Fitting a minibinder to the loops and strands of a Flavobacteriaceae protein

How can a small helical binder cover a surface where greasy side chains lie among charges and exposed backbone? Nonpolar groups need close packing, while any polar group taken out of water needs a new partner. That was the problem posed by a site of loops and strands on a secretion system C-terminal sorting domain-containing protein from Flavobacteriaceae.

The target sequence was: MKKIYFILLLGFSFMAYAQDTIDFRNLKNEEITGFKLYPNPATADMVYVTTEKNDTKEIRIYDVFGELVLTDRISNKTLDISRLSPGVYVIQVTENKKSINRKLVVK

The starting binder, 70 residues long, was: DDSEFDQPVPGDTEQDRLIRLILRQAIREMRRRGLISEAEKEELLRKANAASGDEMEALLNYLREYLKNQ

A model of the two together, with the target as the first chain:
Amino acid sequence: MKKIYFILLLGFSFMAYAQDTIDFRNLKNEEITGFKLYPNPATADMVYVTTEKNDTKEIRIYDVFGELVLTDRISNKTLDISRLSPGVYVIQVTENKKSINRKLVVK
Amino acid sequence: DDSEFDQPVPGDTEQDRLIRLILRQAIREMRRRGLISEAEKEELLRKANAASGDEMEALLNYLREYLKNQ
């Protein structure tokens, strides 16, 4: 019976950690035709994320330690970054099952 | 004033350049938080610049574990 408590407790912890931390080596950096991220450095509450197809994009932003600090899904080109403190981040953009990763500098 | 550590590393792929940049910034953030000394920052930056891709992630994981134990 105690194994079930232990497993449930570990599962809870694993889910939280897995969602918040990424290994940057395991990022797939694929080609997305026409990908642009601007302005970078960002100086306002938003940036533009554009591609040739400009389909729906899944956004994940991590701090330099690999902690997930922002997720979004955008179906236009505007990404709200008003929640980000000044700093250096990794932004992952996924469109049509292809992912690209870039440095994002927030001022 | 540690911009000397930002020189490109020959042979880096674009992914290696991104990861190495992130690792350098993580080390500087550790210093900014007062968690490491200036001498420790410089040694870690040298290690980061000498590291391969796998070694870079191992170093980043080391820093992450260091934060957890503070």
């Amino acid at each position: 019976m105690k194994k079930i408590y232990f497993i449930l407790l570990l599962g809870f912890s694993f889910m939280a950690y897995a969602q918040d931390t990424i290994d940057f080596r395991n990022l797939k950096n694929e080609e997305i035709t026409g990908f642009k991220l601007y302005p970078n450095p960002a100086t306002a509450d938003m940036v533009y994320v554009t591609t040739e197809k400009n389909d729906t994009k899944e956004i994940r932003i991590y701090d330099v330690f690999g902690e997930l600090v922002l997720t979004d899904r955008i179906s236009n080109k505007t990404l709200d970054i008003s929640r980000l403190s000044p700093g250096v981040y990794v932004i992952q953009v996924t469109e049509n099952k292809k992912s690209i990763n870039r440095k994002l500098v927030v001022k | 004033d540690d911009s000397e550590f930002d020189q490109p590393v020959p042979g880096d792929t674009e992914q290696d350049r991104l990861i190495r940049l992130i690792l350098r910034q993580a080390i500087r953030e550790m210093r900014r938080r007062g968690l490491i000394s200036e001498a420790e920052k410089e040694e870690l930056l040298r290690k980061a610049n000498a590291a391969s891709g796998d070694e870079m992630e191992a170093l980043l994981n080391y820093l992450r574990e260091y934060l957890k134990n503070q």

All structures, and the effect of every swap, were computed predictions rather than measurements.

The binder began with helices 2 and 4 against the target. Helix 2 ran across the target's strand residues Val88, Val90 and Lys103, and both helices met the loops carrying its Phe24 and Phe65. Each variant was made from, and compared with, the best design so far, the incumbent.

R64Y, in helix 4, was strongly disfavored by the calculation. The binder's Arg64 had rested against the target's Thr21 and donated a hydrogen bond to the backbone of its Phe65. With tyrosine, the binder could not be placed reliably, so there were no new contacts to interpret. Perhaps a rigid ring could not replace arginine's long, flexible donor.

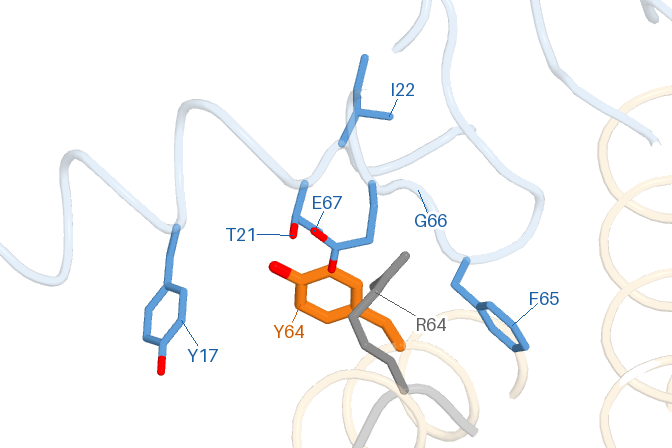
R64Y laid onto the earlier pose near target Thr21, Phe65 and Glu67, with the old side chain gray, the new one orange and target residues blue. The close-ups each come from a single predicted structure, whose polar contacts are dashed; the text goes by what most predictions agree on, which may be fewer bonds.

L21W, in helix 2, was predicted to boost binding and became the incumbent. Leucine had touched only the target's Lys103, whereas tryptophan covered Val88 too. The pose shifted, bringing binder Gln25 against target Val64 and easing binder Glu57 off target Asp23. The longer reach across the strands plausibly accounted for the gain.

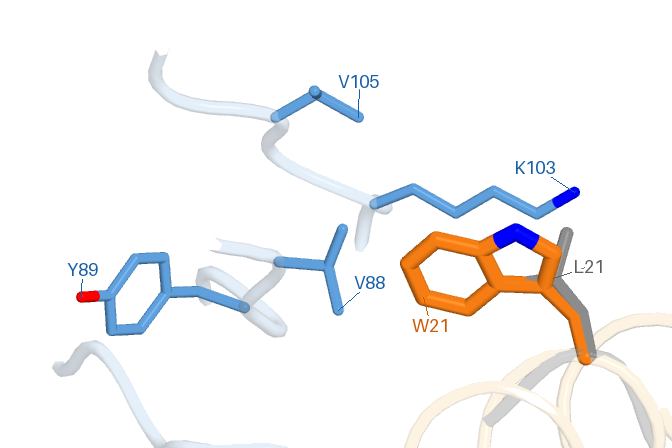
L21W beside target Val88 and Lys103, with the old binder laid onto the new pose.

L67M left the prediction about level, and leucine stayed. Either side chain at this helix 4 position lay against the target's Phe65, although with methionine the binder moved and its Asp54 lost a salt bridge to target Arg25. Both nonpolar chains seemed adequate partners for the ring.

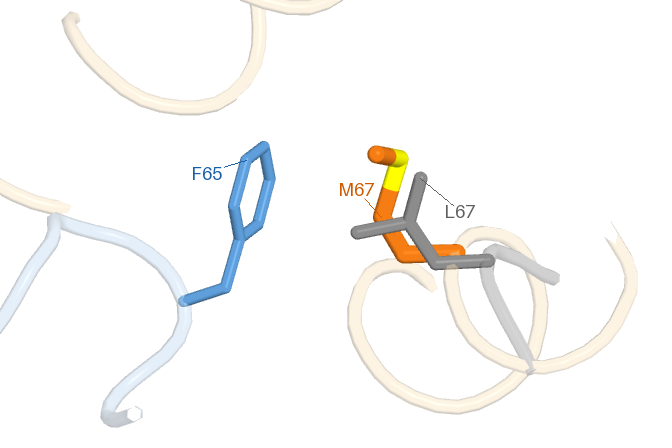
L67M beside target Phe65.

K47V, in helix 3, was predicted to diminish binding and was dropped. Neither lysine nor valine made a lasting contact with the target, so the interface offered no explanation. Valine's poor helix propensity may have played a part.

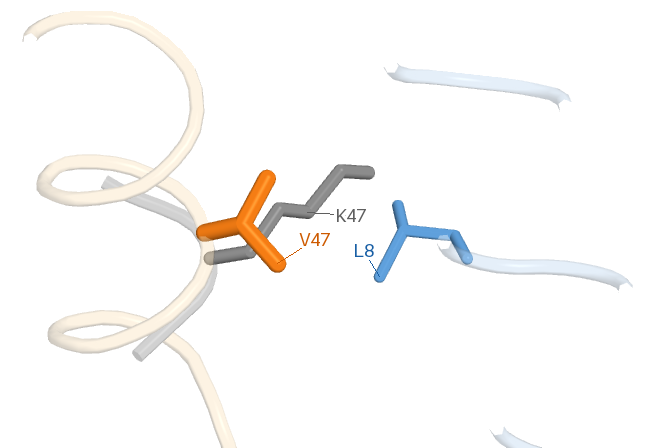
K47V with target Leu8.

M30Y was disfavored by the calculation, so methionine remained. Both residues reached from helix 2 to the target's Phe65, but with tyrosine the pose changed and the salt bridge from binder Asp54 to target Arg25 disappeared. L67M had lost that bridge at no evident cost, so an awkward fit of the bulky ring seemed the likelier cause.

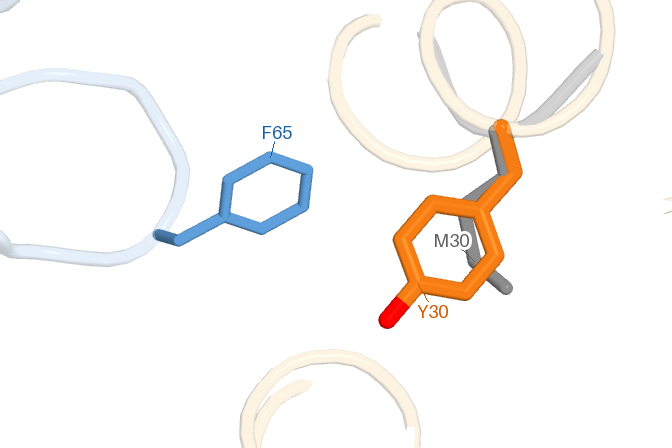
M30Y beside target Phe65, with the old binder laid onto the new pose.

I19A was predicted to boost binding greatly, and it joined L21W in the incumbent. Isoleucine, in helix 2, had leaned on the target's Phe24 and Arg25, while alanine kept only Phe24. As the binder resettled, its Glu14 met target Asn29 and formed a hydrogen bond, and its Gln15 bonded to the backbone of target Phe24. Binder Glu57 came away from target Arg25, and binder Arg64 lost a bond to the backbone of target Ile22. Removing bulk apparently let the helix's polar side chains reach the loop.

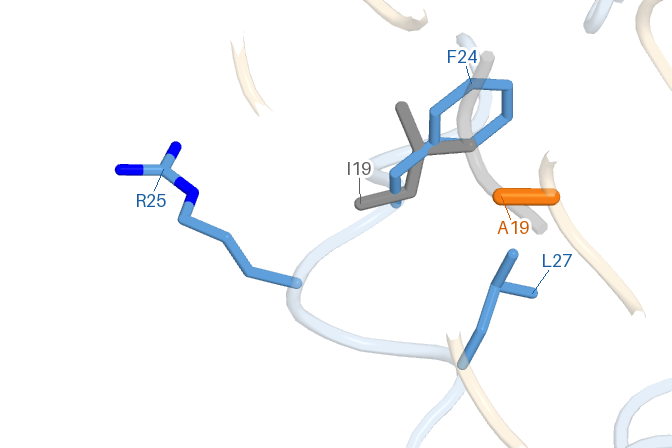
I19A with target Phe24, Arg25 and Leu27.

E14L was strongly disfavored and went no further. The binder's glutamate in helix 2 had touched and hydrogen bonded to target Asn29, but leucine found no steady partner. In the shifted pose, binder Ala19 met target Arg25, while binder Gln15 moved its backbone bond from target Phe24 to Leu27 and stopped packing against Leu27 and Lys28.

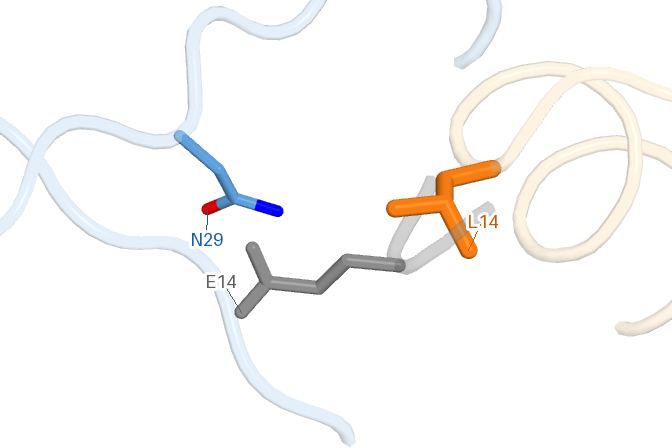
E14L beside target Asn29.

E14A was predicted to diminish binding sharply and was also discarded. Alanine lost target Asn29, and binder Gln15 rearranged in the same way, although binder Arg64 regained its bond to the backbone of target Ile22. Since a small residue also fared badly, the missing polar group looked a better explanation than crowding.

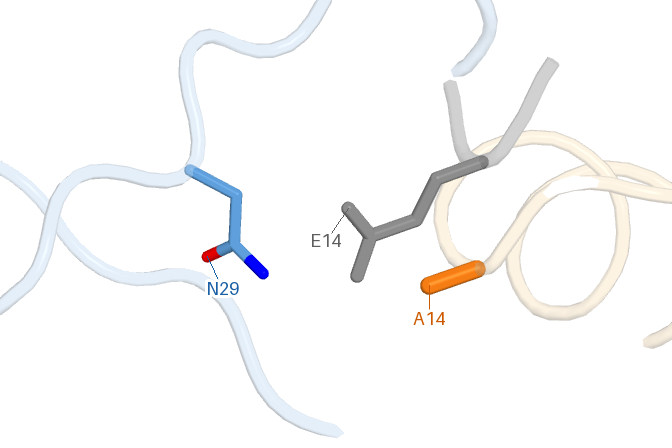
E14A beside target Asn29.

E14N was heavily disfavored by the calculation, leaving glutamate in place. Asparagine could form hydrogen bonds, yet it did not hold target Asn29, and binder Gln15 slipped again. New contacts from binder Ala19 and the Gly53 backbone to target Arg25 did not compensate. Together, these swaps suggested that glutamate's length and carboxylate kept this end of the helix aligned with the loop.

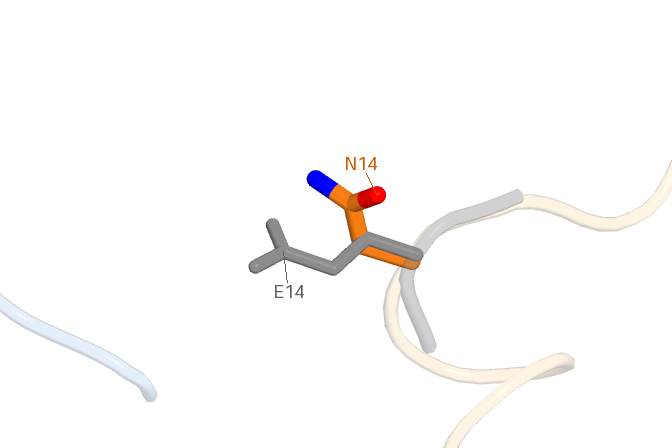
E14N, with the old binder laid onto the new pose and no target residue near enough to draw.

R64I was predicted to diminish binding greatly, and arginine was retained. In the incumbent, Arg64 touched the target's Thr21 and Phe65, bonded to the Phe65 backbone and formed a salt bridge with Glu67. Isoleucine kept only the packing against Phe65. The pose shifted too, separating binder Glu14 from target Asn29 and redirecting binder Gln15 to the backbone of target Leu27. As with tyrosine, the likely deficit was a long, positively charged donor.

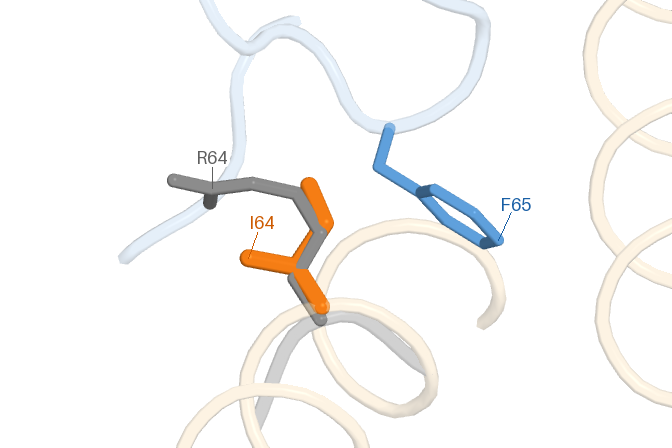
R64I beside target Phe65, with the old binder laid onto the new pose.

Q15M, in helix 2, was disfavored and set aside. Methionine preserved glutamine's contacts with the target's Leu27 and Lys28 and added Asn29, but it gave up the hydrogen bond to the Phe24 backbone. Binder Leu18 also parted from target Leu27. Extra packing seemed a poor exchange for an amide that satisfied the loop's backbone.

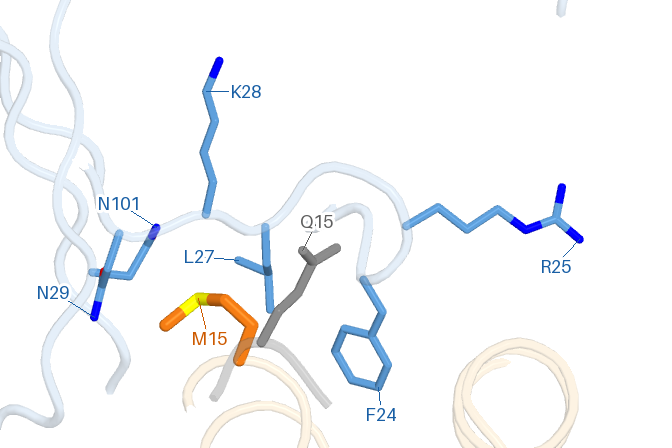
Q15M among target Phe24, Leu27, Lys28 and Asn29.

L60Y made no appreciable difference to the prediction, so the incumbent stood. Leucine, in helix 4, touched both Phe24 and Phe65 of the target. Tyrosine kept both, added Val64 and hydrogen bonded to the backbone of Val64, Phe65 and Gly66. Elsewhere, binder Glu57 gained a salt bridge to target Arg25, while binder Gln15 lost its bond to target Phe24. Gains and losses may have cancelled, a reminder that added contacts need not improve a design.

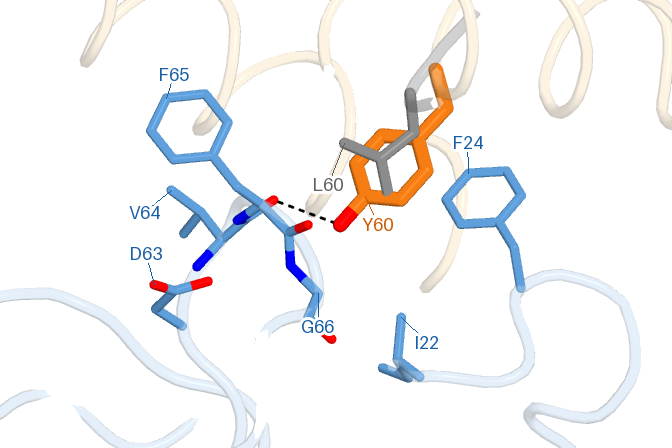
L60Y among target Phe24, Val64, Phe65 and Gly66.

L60I was strongly disfavored by the calculation and was not kept. Isoleucine held the target's Phe65 but lost Phe24, and binder Leu18 came away from target Val90 and Asn101. Leucine and tyrosine had each spanned the two rings, so branching closer to the backbone probably left this isomer the wrong shape to bridge them.

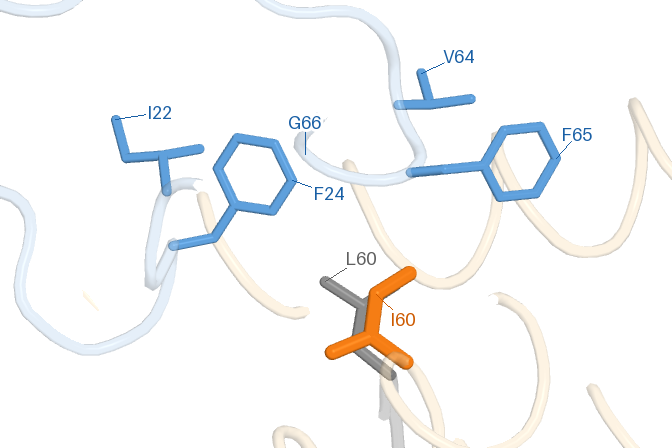
L60I with target Phe24, Val64 and Phe65.

M30L was favored by the calculation and was carried forward with I19A/L21W. Leucine lay against the target's Phe65 just as methionine had, and binder Arg64 ceased to pack against that residue, so the contacts did not explain the gain. A compact aliphatic group may have suited the spot better than either flexible methionine or bulky tyrosine.

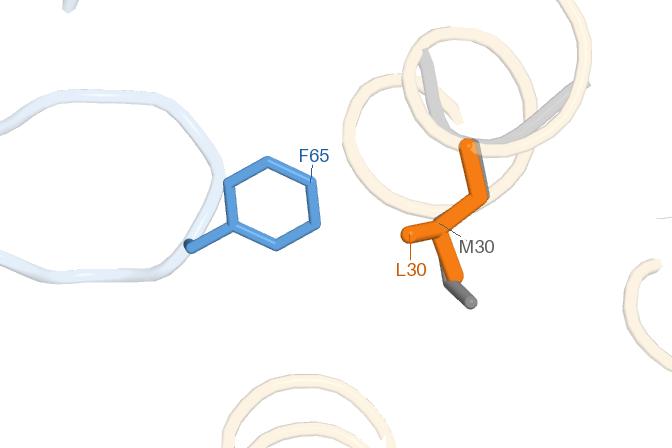
M30L beside target Phe65.

L18F was predicted to diminish binding, and leucine kept its place in helix 2. It had nestled among the target's Leu27, Val90, Asn101 and Lys103, and phenylalanine traded Asn101 for Arg102. The binder shifted, breaking the hydrogen bonds from its Glu14 to target Asn29 and from its Gln15 to target Phe24. The larger ring seemed to pry those polar neighbors off the loop.

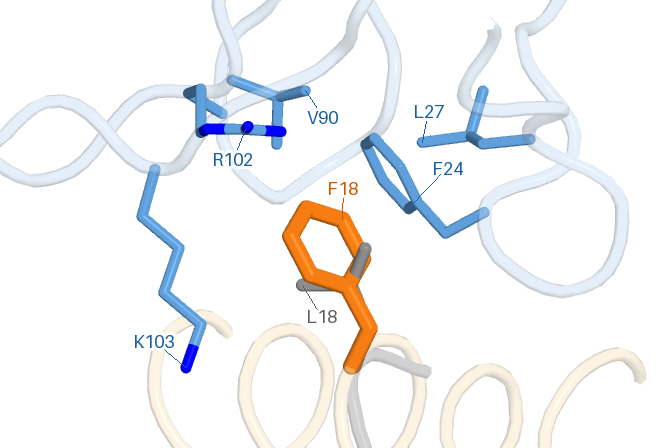
L18F among target Leu27, Val90, Arg102 and Lys103, with the old binder laid onto the new pose.

G53L, in helix 4, was predicted to boost binding and entered the incumbent. Glycine had made no stable contact, whereas leucine reached the target's Phe24. Along the same helix, binder Glu57 bonded to the backbone of target Phe24, binder Arg64 returned to packing against target Phe65, and binder Lys68 formed a salt bridge with target Glu67. Leucine may have both covered the ring and steadied the helix.

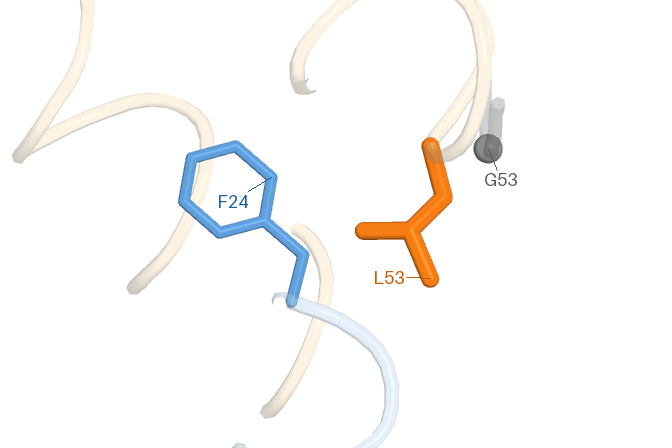
G53L beside target Phe24, with the old binder laid onto the new pose.

W21M was neither favored nor disfavored, and tryptophan stayed. Methionine touched the same target residues, Val88 and Lys103. Because the original leucine had missed Val88, reach appeared to matter more here than aromatic character.

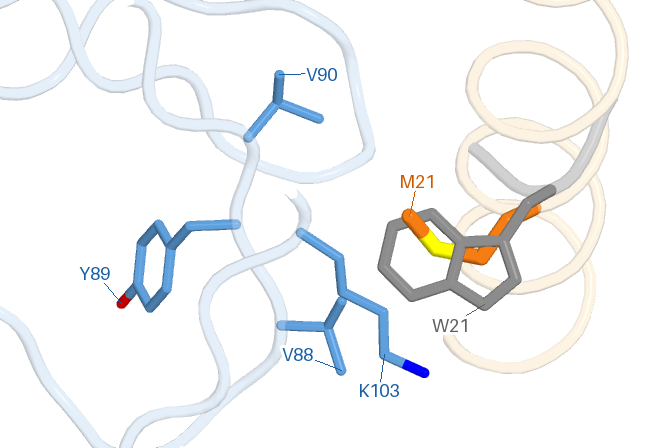
W21M beside target Val88 and Lys103.

A58Y left predicted binding essentially unchanged and was not adopted. Alanine, in helix 4, had no steady partner. Tyrosine touched the target's Leu10 and Gly11 and hydrogen bonded to their backbone and that of Phe12. This stretch lay outside the main site and may have been too mobile to offer much.

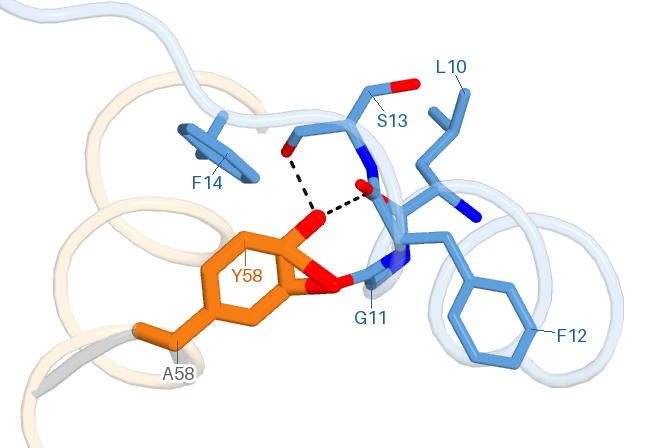
A58Y with target Leu10, Gly11 and Phe12.

The best design overall carried I19A/L21W/M30L/G53L, and the calculation strongly favored it over the start. Its sequence was: DDSEFDQPVPGDTEQDRLARWILRQAIRELRRRGLISEAEKEELLRKANAASLDEMEALLNYLREYLKNQ

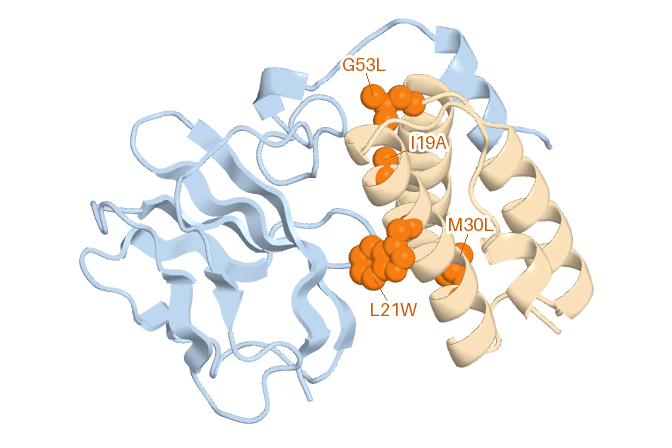
The final complex, with the target pale blue, the binder pale orange and the side chains changed by I19A/L21W/M30L/G53L as orange spheres.

What the predictions favored against this target was a nonpolar cover for its two loop phenylalanines. The binder's Ala19, Ile22, Leu53 and Met56 met target Phe24, its Ala26, Leu30 and Leu67 met target Phe65, and its Leu60 bridged the two, though positions 22, 26 and 56 were never varied. The preferred binder had a small residue at 19, leucine at 18, 30 and 53, leucine or tyrosine at 60, and tryptophan or methionine at 21 to span target Val88 and Lys103.

Around that core, the predictions favored specific polar partners on the binder: Glu14 for target Asn29, Gln15 for the backbone at target Phe24, and Arg64 for target Glu67 and the Phe65 backbone. They argued against replacing those anchors, and against isoleucine at binder position 19 or 60, phenylalanine at 18, tyrosine at 30 and valine at 47.